Side-chain requirements of a minibinder against an archaeal DUF1320 protein

The target, a DUF1320 domain-containing protein from a Nitrososphaeria archaeon, is modelled with this sequence: MYGSVEEVKVRLGMDVNDPTHDRTIVSFIEEADALIDAVLEANGIRTPLEDPPGRVRKLSSTIASLLFVAWRSQRRDDVVTYLRSVREELRAFAEDLRSRAGIELTGETD

The starting binder, a helical design of 84 residues, has this sequence: MSEAAERALRQAREVLSEYLEEVKRSGADPATVDRAKDETREAEEEAKAILEAYPDEEGIDRAYSIVLGAILSMAREAKESRRQ

Predicted structure:
Amino acid sequence: MYGSVEEVKVRLGMDVNDPTHDRTIVSFIEEADALIDAVLEANGIRTPLEDPPGRVRKLSSTIASLLFVAWRSQRRDDVVTYLRSVREELRAFAEDLRSRAGIELTGETD
Amino acid sequence: MSEAAERALRQAREVLSEYLEEVKRSGADPATVDRAKDETREAEEEAKAILEAYPDEEGIDRAYSIVLGAILSMAREAKESRRQ
């Protein structure tokens, strides 16, 4: 899992110690991660990421939070619009990783 | 159909196409890709029918529910396909 249940609860204004929605939130994180993995694999990055950077962890939790809100309030246009931007951000992330892998030097430069 | 409903249908078509392309290139097996193509076509057809019948905010939300479900389903199936 790239996102976290705790981060989703914080984003939703939930008590992090309240377990009521934990299984539902985990399910939405799993769906978010499947979307992320599809875009990364399409752009040459093997998944799952073993040590996902903060930007990937944030995307997962954000998508899962939006899925939770859509599930409860029937506001899907925000999620659909966001998914278009997620695709672009993940393609840029994949390009950055591939560029770094192709340019390995003793000094760190990007 | 209302301007809002027409805009929603255009966005639905675009996002379905965008994620279908990601699934096609993600290493999913051919049967999974074929199901994603069918699911995408069916979701677009159903979204269009809903928006033609109900071009208001409730119809738009229902159309987006169908589109979102298709996107999530094809991403999940693609992930499961790659794990085999």

The site is largely helical. Target residues Leu35, Val39, Leu67, Val80 and Leu83 provide a hydrophobic surface, accompanied by the basic Arg76, Arg84, Arg87 and Arg91 and the acidic Glu31, Asp37 and Glu41. The binder meets it with helices 1 and 3, and each step mutates the running best, initially the starting design. All structures and outcomes are computed rather than measured, with effects on binding inferred from the interfaces of predicted complexes.

1. Binder serine 26 is mutated to lysine and alanine 75 to leucine. Ser26, in helix 1, rests against target Ala38, and Ala75, in helix 3, against target Ala34 and Leu35. The pair is predicted to weaken binding greatly and is not kept. No reliable complex emerges, but larger side chains plausibly lack room where the helices approach so closely.

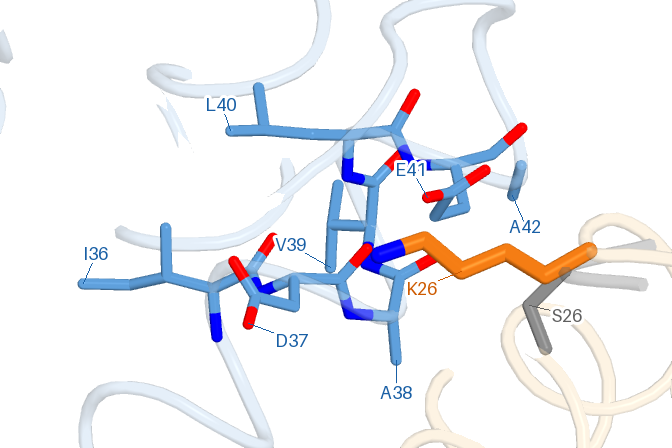
Serine 26 to lysine is overlaid on the earlier pose, with the old side chain gray, the new one orange and target residues, including Ala38, blue. In every panel, a dashed line is a polar contact in that particular model; the description keeps to bonds found in a majority of the models.

2. In binder helix 1, glutamate 22 is mutated to tryptophan and arginine 25 to isoleucine. Glu22 touches target Val39 and Ala42 and forms salt bridges with Arg87 and Arg91; Arg25 touches target Ala42, near the like charge of Arg91. In the model, these mutations make the design bind far worse. Its placement becomes uncertain, possibly because tryptophan adds bulk while removing the charge that paired with the arginines.

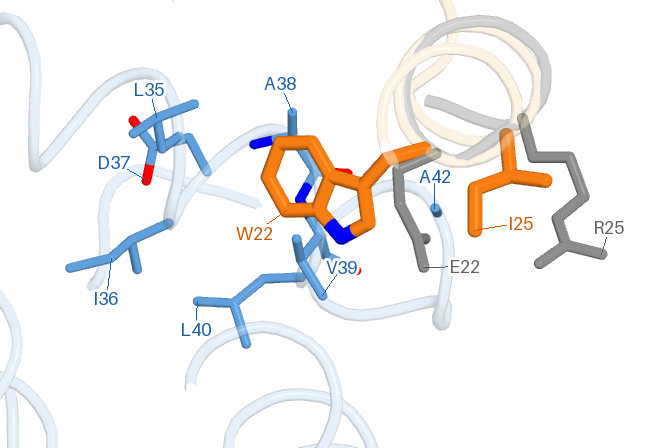
Glutamate 22 to tryptophan and arginine 25 to isoleucine are overlaid on the earlier pose near target Val39 and Ala42.

3. Binder glutamine 11 is mutated to serine and glutamate 22 to glutamine. Gln11, in helix 1, contacts target Val80 and hydrogen-bonds to Thr81, while Glu22 pairs with target Arg87 and Arg91. According to the prediction, the variant binds far worse than the running best, with no dependable arrangement. Glutamine nearly preserves the shape of glutamate, so the lost charge may matter, although the serine could also contribute.

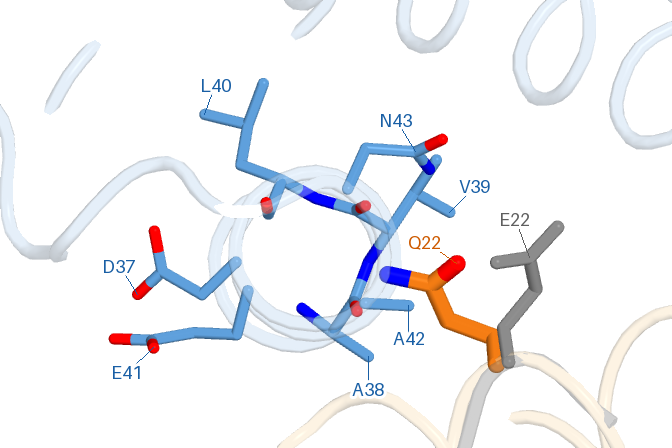
Glutamate 22 to glutamine is overlaid on the earlier pose near target Val39 and Ala42.

4. Binder glutamate 22 is mutated to arginine and tyrosine 64 to glycine. Glu22 faces target Arg87 and Arg91, and Tyr64, in helix 3, lies against target Arg76, Asp77 and Val80. We would expect binding to be much weaker than the running best's. The new contacts cannot be trusted, but charge repulsion, lost aromatic packing and glycine's tendency to loosen helices are all possible causes.

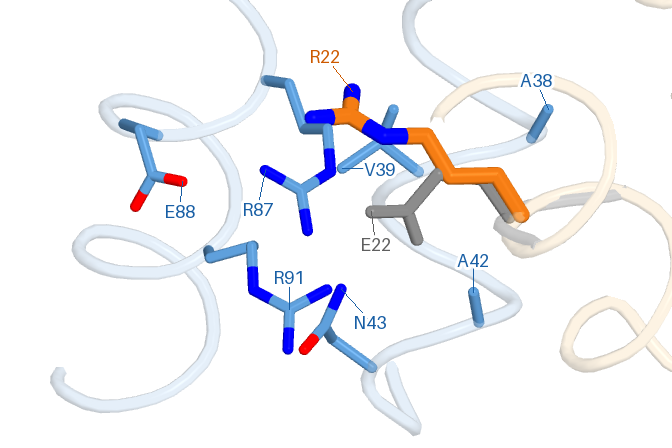
Glutamate 22 to arginine is overlaid on the earlier pose near target Arg87 and Arg91.

5. In binder helix 3, aspartate 61 is mutated to valine and tyrosine 64 to alanine. Asp61 touches target Gln74 and engages both the backbone and the charge of Arg76, which binder Tyr64 also contacts. The computed effect is a large fall in affinity. The model settles on no clear complex, perhaps because these small nonpolar residues give up both polar bonding and packing around target Arg76.

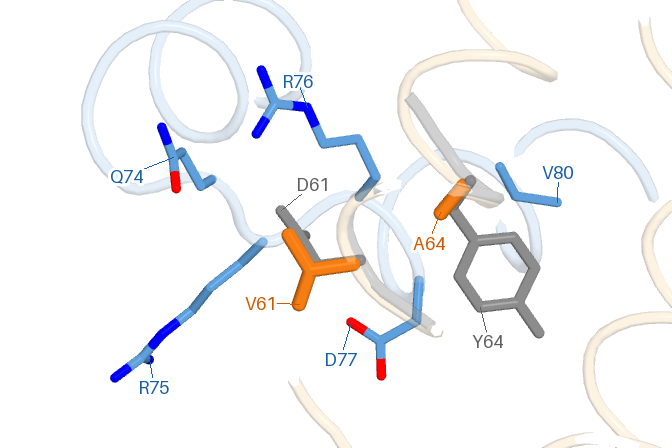
Aspartate 61 to valine and tyrosine 64 to alanine are overlaid on the earlier pose near target Arg76 and Val80.

6. Binder arginine 25 is mutated to isoleucine and aspartate 61 to asparagine. Arg25 sits by target Ala42 and Arg91, and Asp61 forms a salt bridge with target Arg76. The pair leaves predicted binding about unchanged, and the starting design remains the running best. Ile25 still touches target Ala42, while Asn61 loses the salt bridge but hydrogen-bonds to the target backbone at Gln74 and Arg76. Binder Val15 and Ser65 lose contact with target Val80 and Arg76, respectively. Reduced repulsion and a new salt bridge from binder Glu57 to target Arg75 may offset these losses.

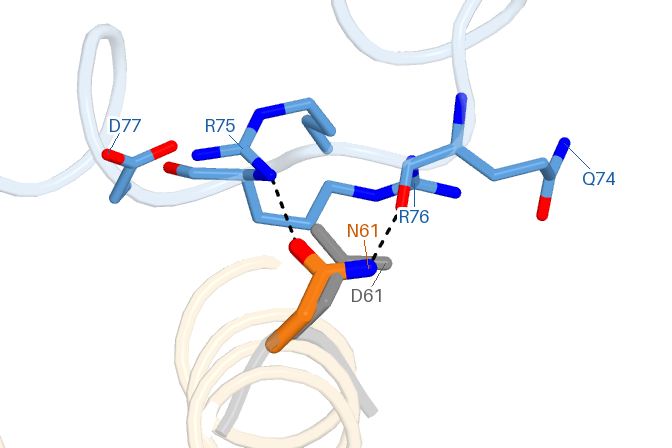
Aspartate 61 to asparagine is shown with target Gln74, Arg75 and Arg76.

7. Binder glutamine 11 is mutated to isoleucine and glutamate 22 to arginine. The former contacts target Val80 and Thr81, and the latter pairs with target Arg87 and Arg91. These mutations make the modelled design bind far worse, without a credible docking position. As in step 4, placing a positive charge among target arginines is a likely cause, although neither step isolates it.

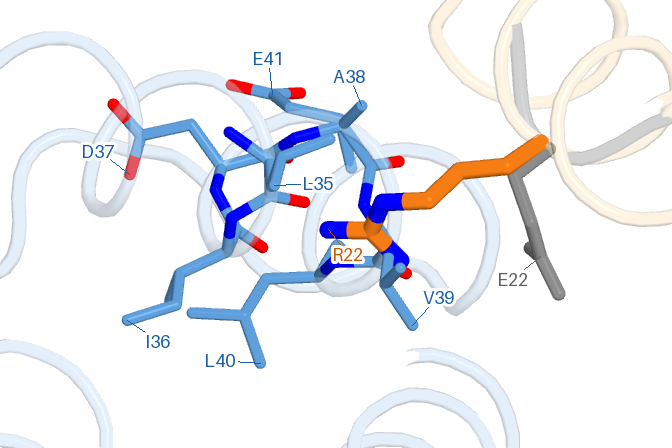
Glutamate 22 to arginine is overlaid on the earlier pose near target Ala38 and Val39.

8. Binder tyrosine 19 is mutated to leucine and tyrosine 64 to glutamine. Tyr19, in helix 1, lies among target Leu35, Leu83 and Arg87 and hydrogen-bonds to the Leu83 backbone; Tyr64 covers target Arg76, Asp77 and Val80. According to the prediction, the variant binds far worse than the running best. Its geometry is unresolved, but removing an aromatic ring from each binding helix probably leaves the interface poorly filled.

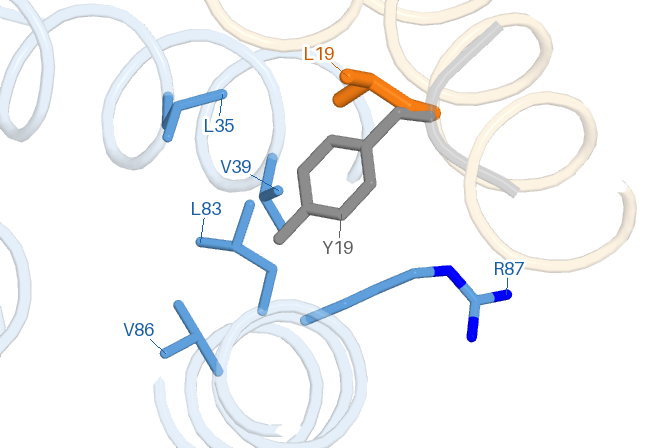
Tyrosine 19 to leucine is overlaid on the earlier pose near target Leu35, Leu83 and Arg87.

9. Binder tyrosine 19 is mutated to tryptophan and alanine 70 to valine. Tyr19 contacts target Leu35, Leu83 and Arg87, whereas Ala70, in helix 3, has no persistent target partner. We would expect stronger binding, and the variant becomes the running best. Trp19 retains those neighbours and also reaches target Val39, though the backbone hydrogen bond is absent here. Val70 stays off the interface. Binder Asp61 gains a hydrogen bond to the target Arg75 backbone, and binder Glu22 leaves target Ala42. The larger ring probably fills the hydrophobic surface better, but a contribution from valine cannot be excluded.

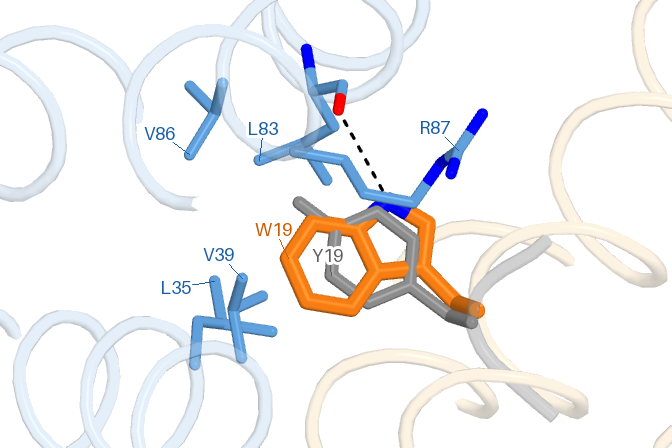
Tyrosine 19 to tryptophan is shown with target Leu35, Val39, Leu83 and Arg87.

10. In binder helix 1, glutamate 18 is mutated to aspartate and arginine 25 to isoleucine. Glu18 forms a salt bridge with target Arg84 and leans on Arg87; Arg25 touches target Ala42. The effect is lower predicted affinity, so neither is kept. Asp18 pairs with target Arg87 instead, binder Ile25 and Ser26 touch target Ala42, and the hydrogen bond to target Arg75 disappears. Since Ile25 appears tolerated in step 6, the shorter acid's failure to reach Arg84 is the likelier cause.

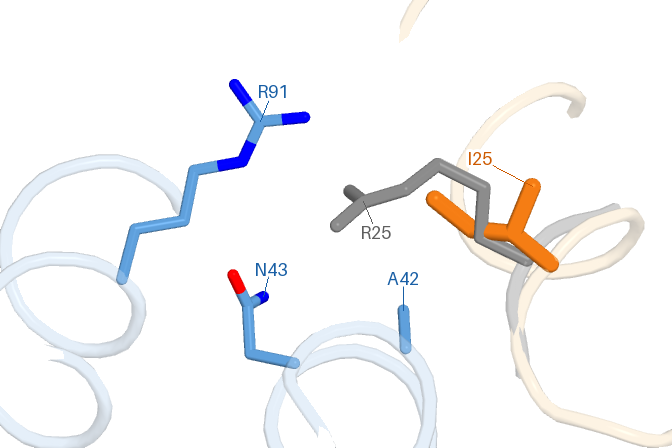
Arginine 25 to isoleucine is shown with target Ala42, Asn43 and Arg91.

11. Binder threonine 32, in helix 2, is mutated to valine, and valine 67, in helix 3, to alanine. Neither consistently touches the target. The pair strengthens predicted binding and is carried forward. The new residues also stay off the interface, while binder Asp61 loses its hydrogen bond to target Arg75 and binder Arg82 its salt bridge to target Glu41. The contacts do not explain the gain.

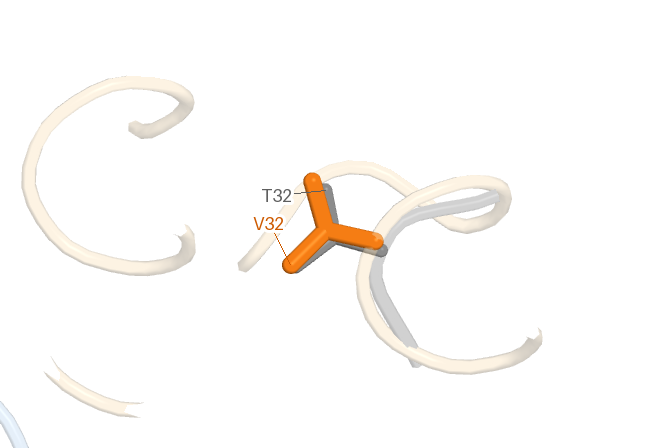
Threonine 32 to valine is shown, with no target residue near enough to draw.

12. Binder glutamine 11 is mutated to leucine and tyrosine 54 to aspartate. Gln11 here touches target Val80 and Arg84 and hydrogen-bonds to Thr81; Tyr54, in a loop, has no lasting target contact. The mutations make the design bind better in the model, and both join the running best. Leu11 contacts only target Val80, and Asp54 gains no partner. Binder Ile71 now meets target Leu83, while binder Glu14 and Asp61 lose packing against target Arg84 and Gln74, respectively. Leucine may suit the nonpolar Val80 and stabilize helix 1, but its effect cannot be separated from the loop mutation's.

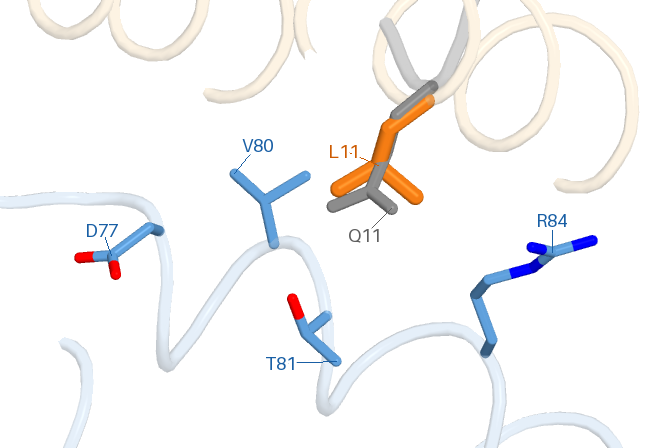
Glutamine 11 to leucine is shown with target Val80, Thr81 and Arg84.

13. In binder helix 3, tyrosine 64 is mutated to glutamine and leucine 72 to glycine. Tyr64 contacts target Arg76, Asp77 and Val80, and Leu72 contacts target Glu31, Leu35 and Leu67. According to the prediction, the variant binds worse than the running best. Gln64 keeps the same neighbours, but Gly72 only grazes target Glu31. New hydrogen bonds, from binder Ser65 to target Arg76 and from the binder's own Arg76 to target Ser27, apparently fail to compensate for the lost hydrophobic packing.

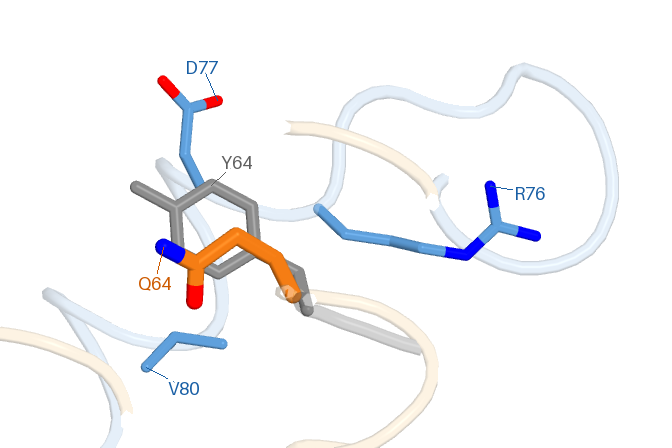
Tyrosine 64 to glutamine is shown with target Arg76, Asp77 and Val80.

14. In binder helix 1, valine 15 is mutated to tryptophan and tryptophan 19 to aspartate. Val15 sits against target Val80 and Arg84, while Trp19 now spans target Leu35, Val39, Leu83, Val86 and Arg87 and hydrogen-bonds to the Leu83 backbone. We would expect binding to be much weaker than the running best's. No convincing complex forms, plausibly because a charge lands on a hydrophobic surface while a bulky ring crowds position 15.

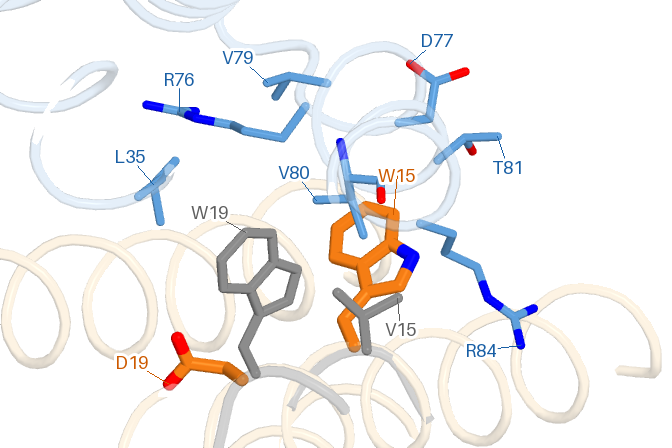
Valine 15 to tryptophan and tryptophan 19 to aspartate are overlaid on the earlier pose near target Leu35, Val80 and Arg84.

15. Binder glutamate 18 is mutated to glutamine and aspartate 61 to glutamine. These acids form salt bridges with target Arg84 and Arg76, respectively. The computed effect is sharply lower affinity, with the binder's position left in doubt. Lost charge pairing is a reasonable explanation, but neutral asparagine at 61 appears tolerated in step 6, pointing instead to the charge at 18 or the extra length at 61.

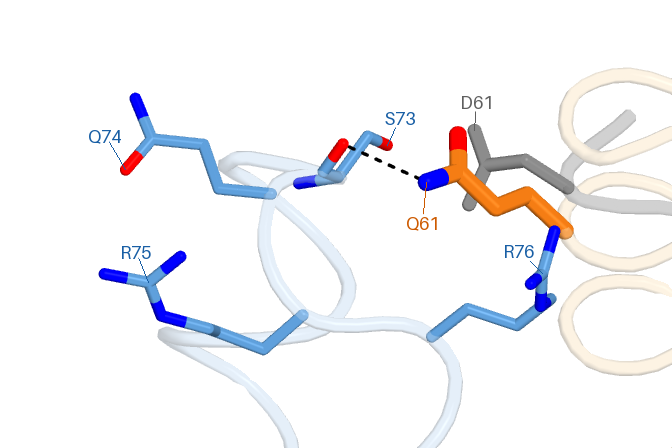
Aspartate 61 to glutamine is shown with target Gln74, Arg75 and Arg76.

16. In binder helix 3, leucine 68 is mutated to isoleucine and leucine 72 to arginine. Both touch target Leu67, and Leu72 also meets target Glu31 and Leu35. The pair is predicted to weaken binding greatly and is not kept. No trustworthy contacts emerge. Although arginine could pair with Glu31, burying its charge beside the target leucines is probably costly, and isoleucine's different branching may also disturb the fit.

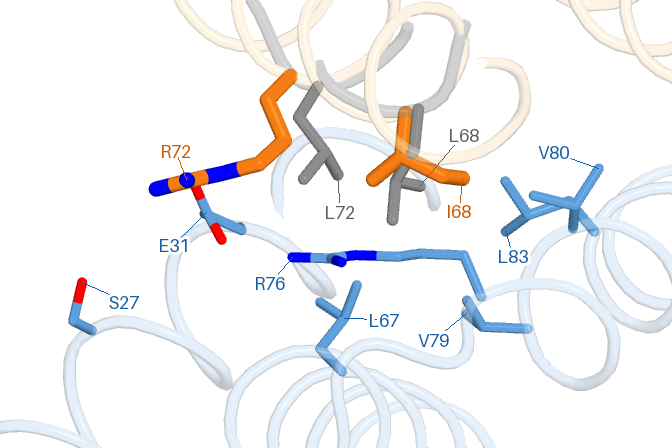
Leucine 72 to arginine and leucine 68 to isoleucine are overlaid on the earlier pose near target Glu31 and Leu67.

The overall best design comes from step 12 and carries Leu11, Trp19, Val32, Asp54, Ala67 and Val70. Its interface is modelled with confidence, and it is predicted to bind far better than the starting design.

Its sequence is: MSEAAERALRLAREVLSEWLEEVKRSGADPAVVDRAKDETREAEEEAKAILEADPDEEGIDRAYSIALGVILSMAREAKESRRQ

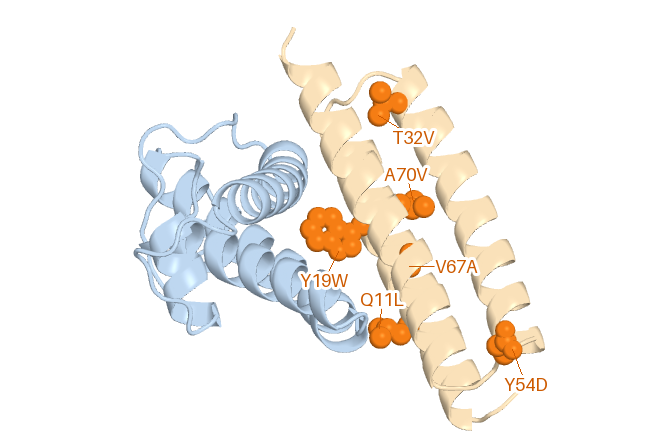
The final complex is shown with the target pale blue, the binder pale orange and the side chains that differ from the start as orange spheres.

The predictions favor a well-filled hydrophobic interface flanked by acids that meet the target's arginines, although paired mutations make each single-residue preference an inference. On binder helix 1, they favor a large aromatic at 19, preferably tryptophan, against target Leu35, Val39 and Leu83. Leucine at 11 and valine at 15 cover target Val80, and glutamates at 18 and 22 reach target Arg84, Arg87 and Arg91. On helix 3, they favor leucines at 68 and 72 against target Leu67, with tyrosine at 64 and a short polar residue, aspartate or perhaps asparagine, at 61 beside target Arg76. Positions outside the interface, such as the binder pair 32 and 67, can also help.

The predictions disfavor enlarging binder positions 26 and 75 together, removing or reversing the charge at 22, and shortening or neutralizing the acid at 18. They also argue against a small or charged side chain at 19 or 72, where the target presents its hydrophobic surface.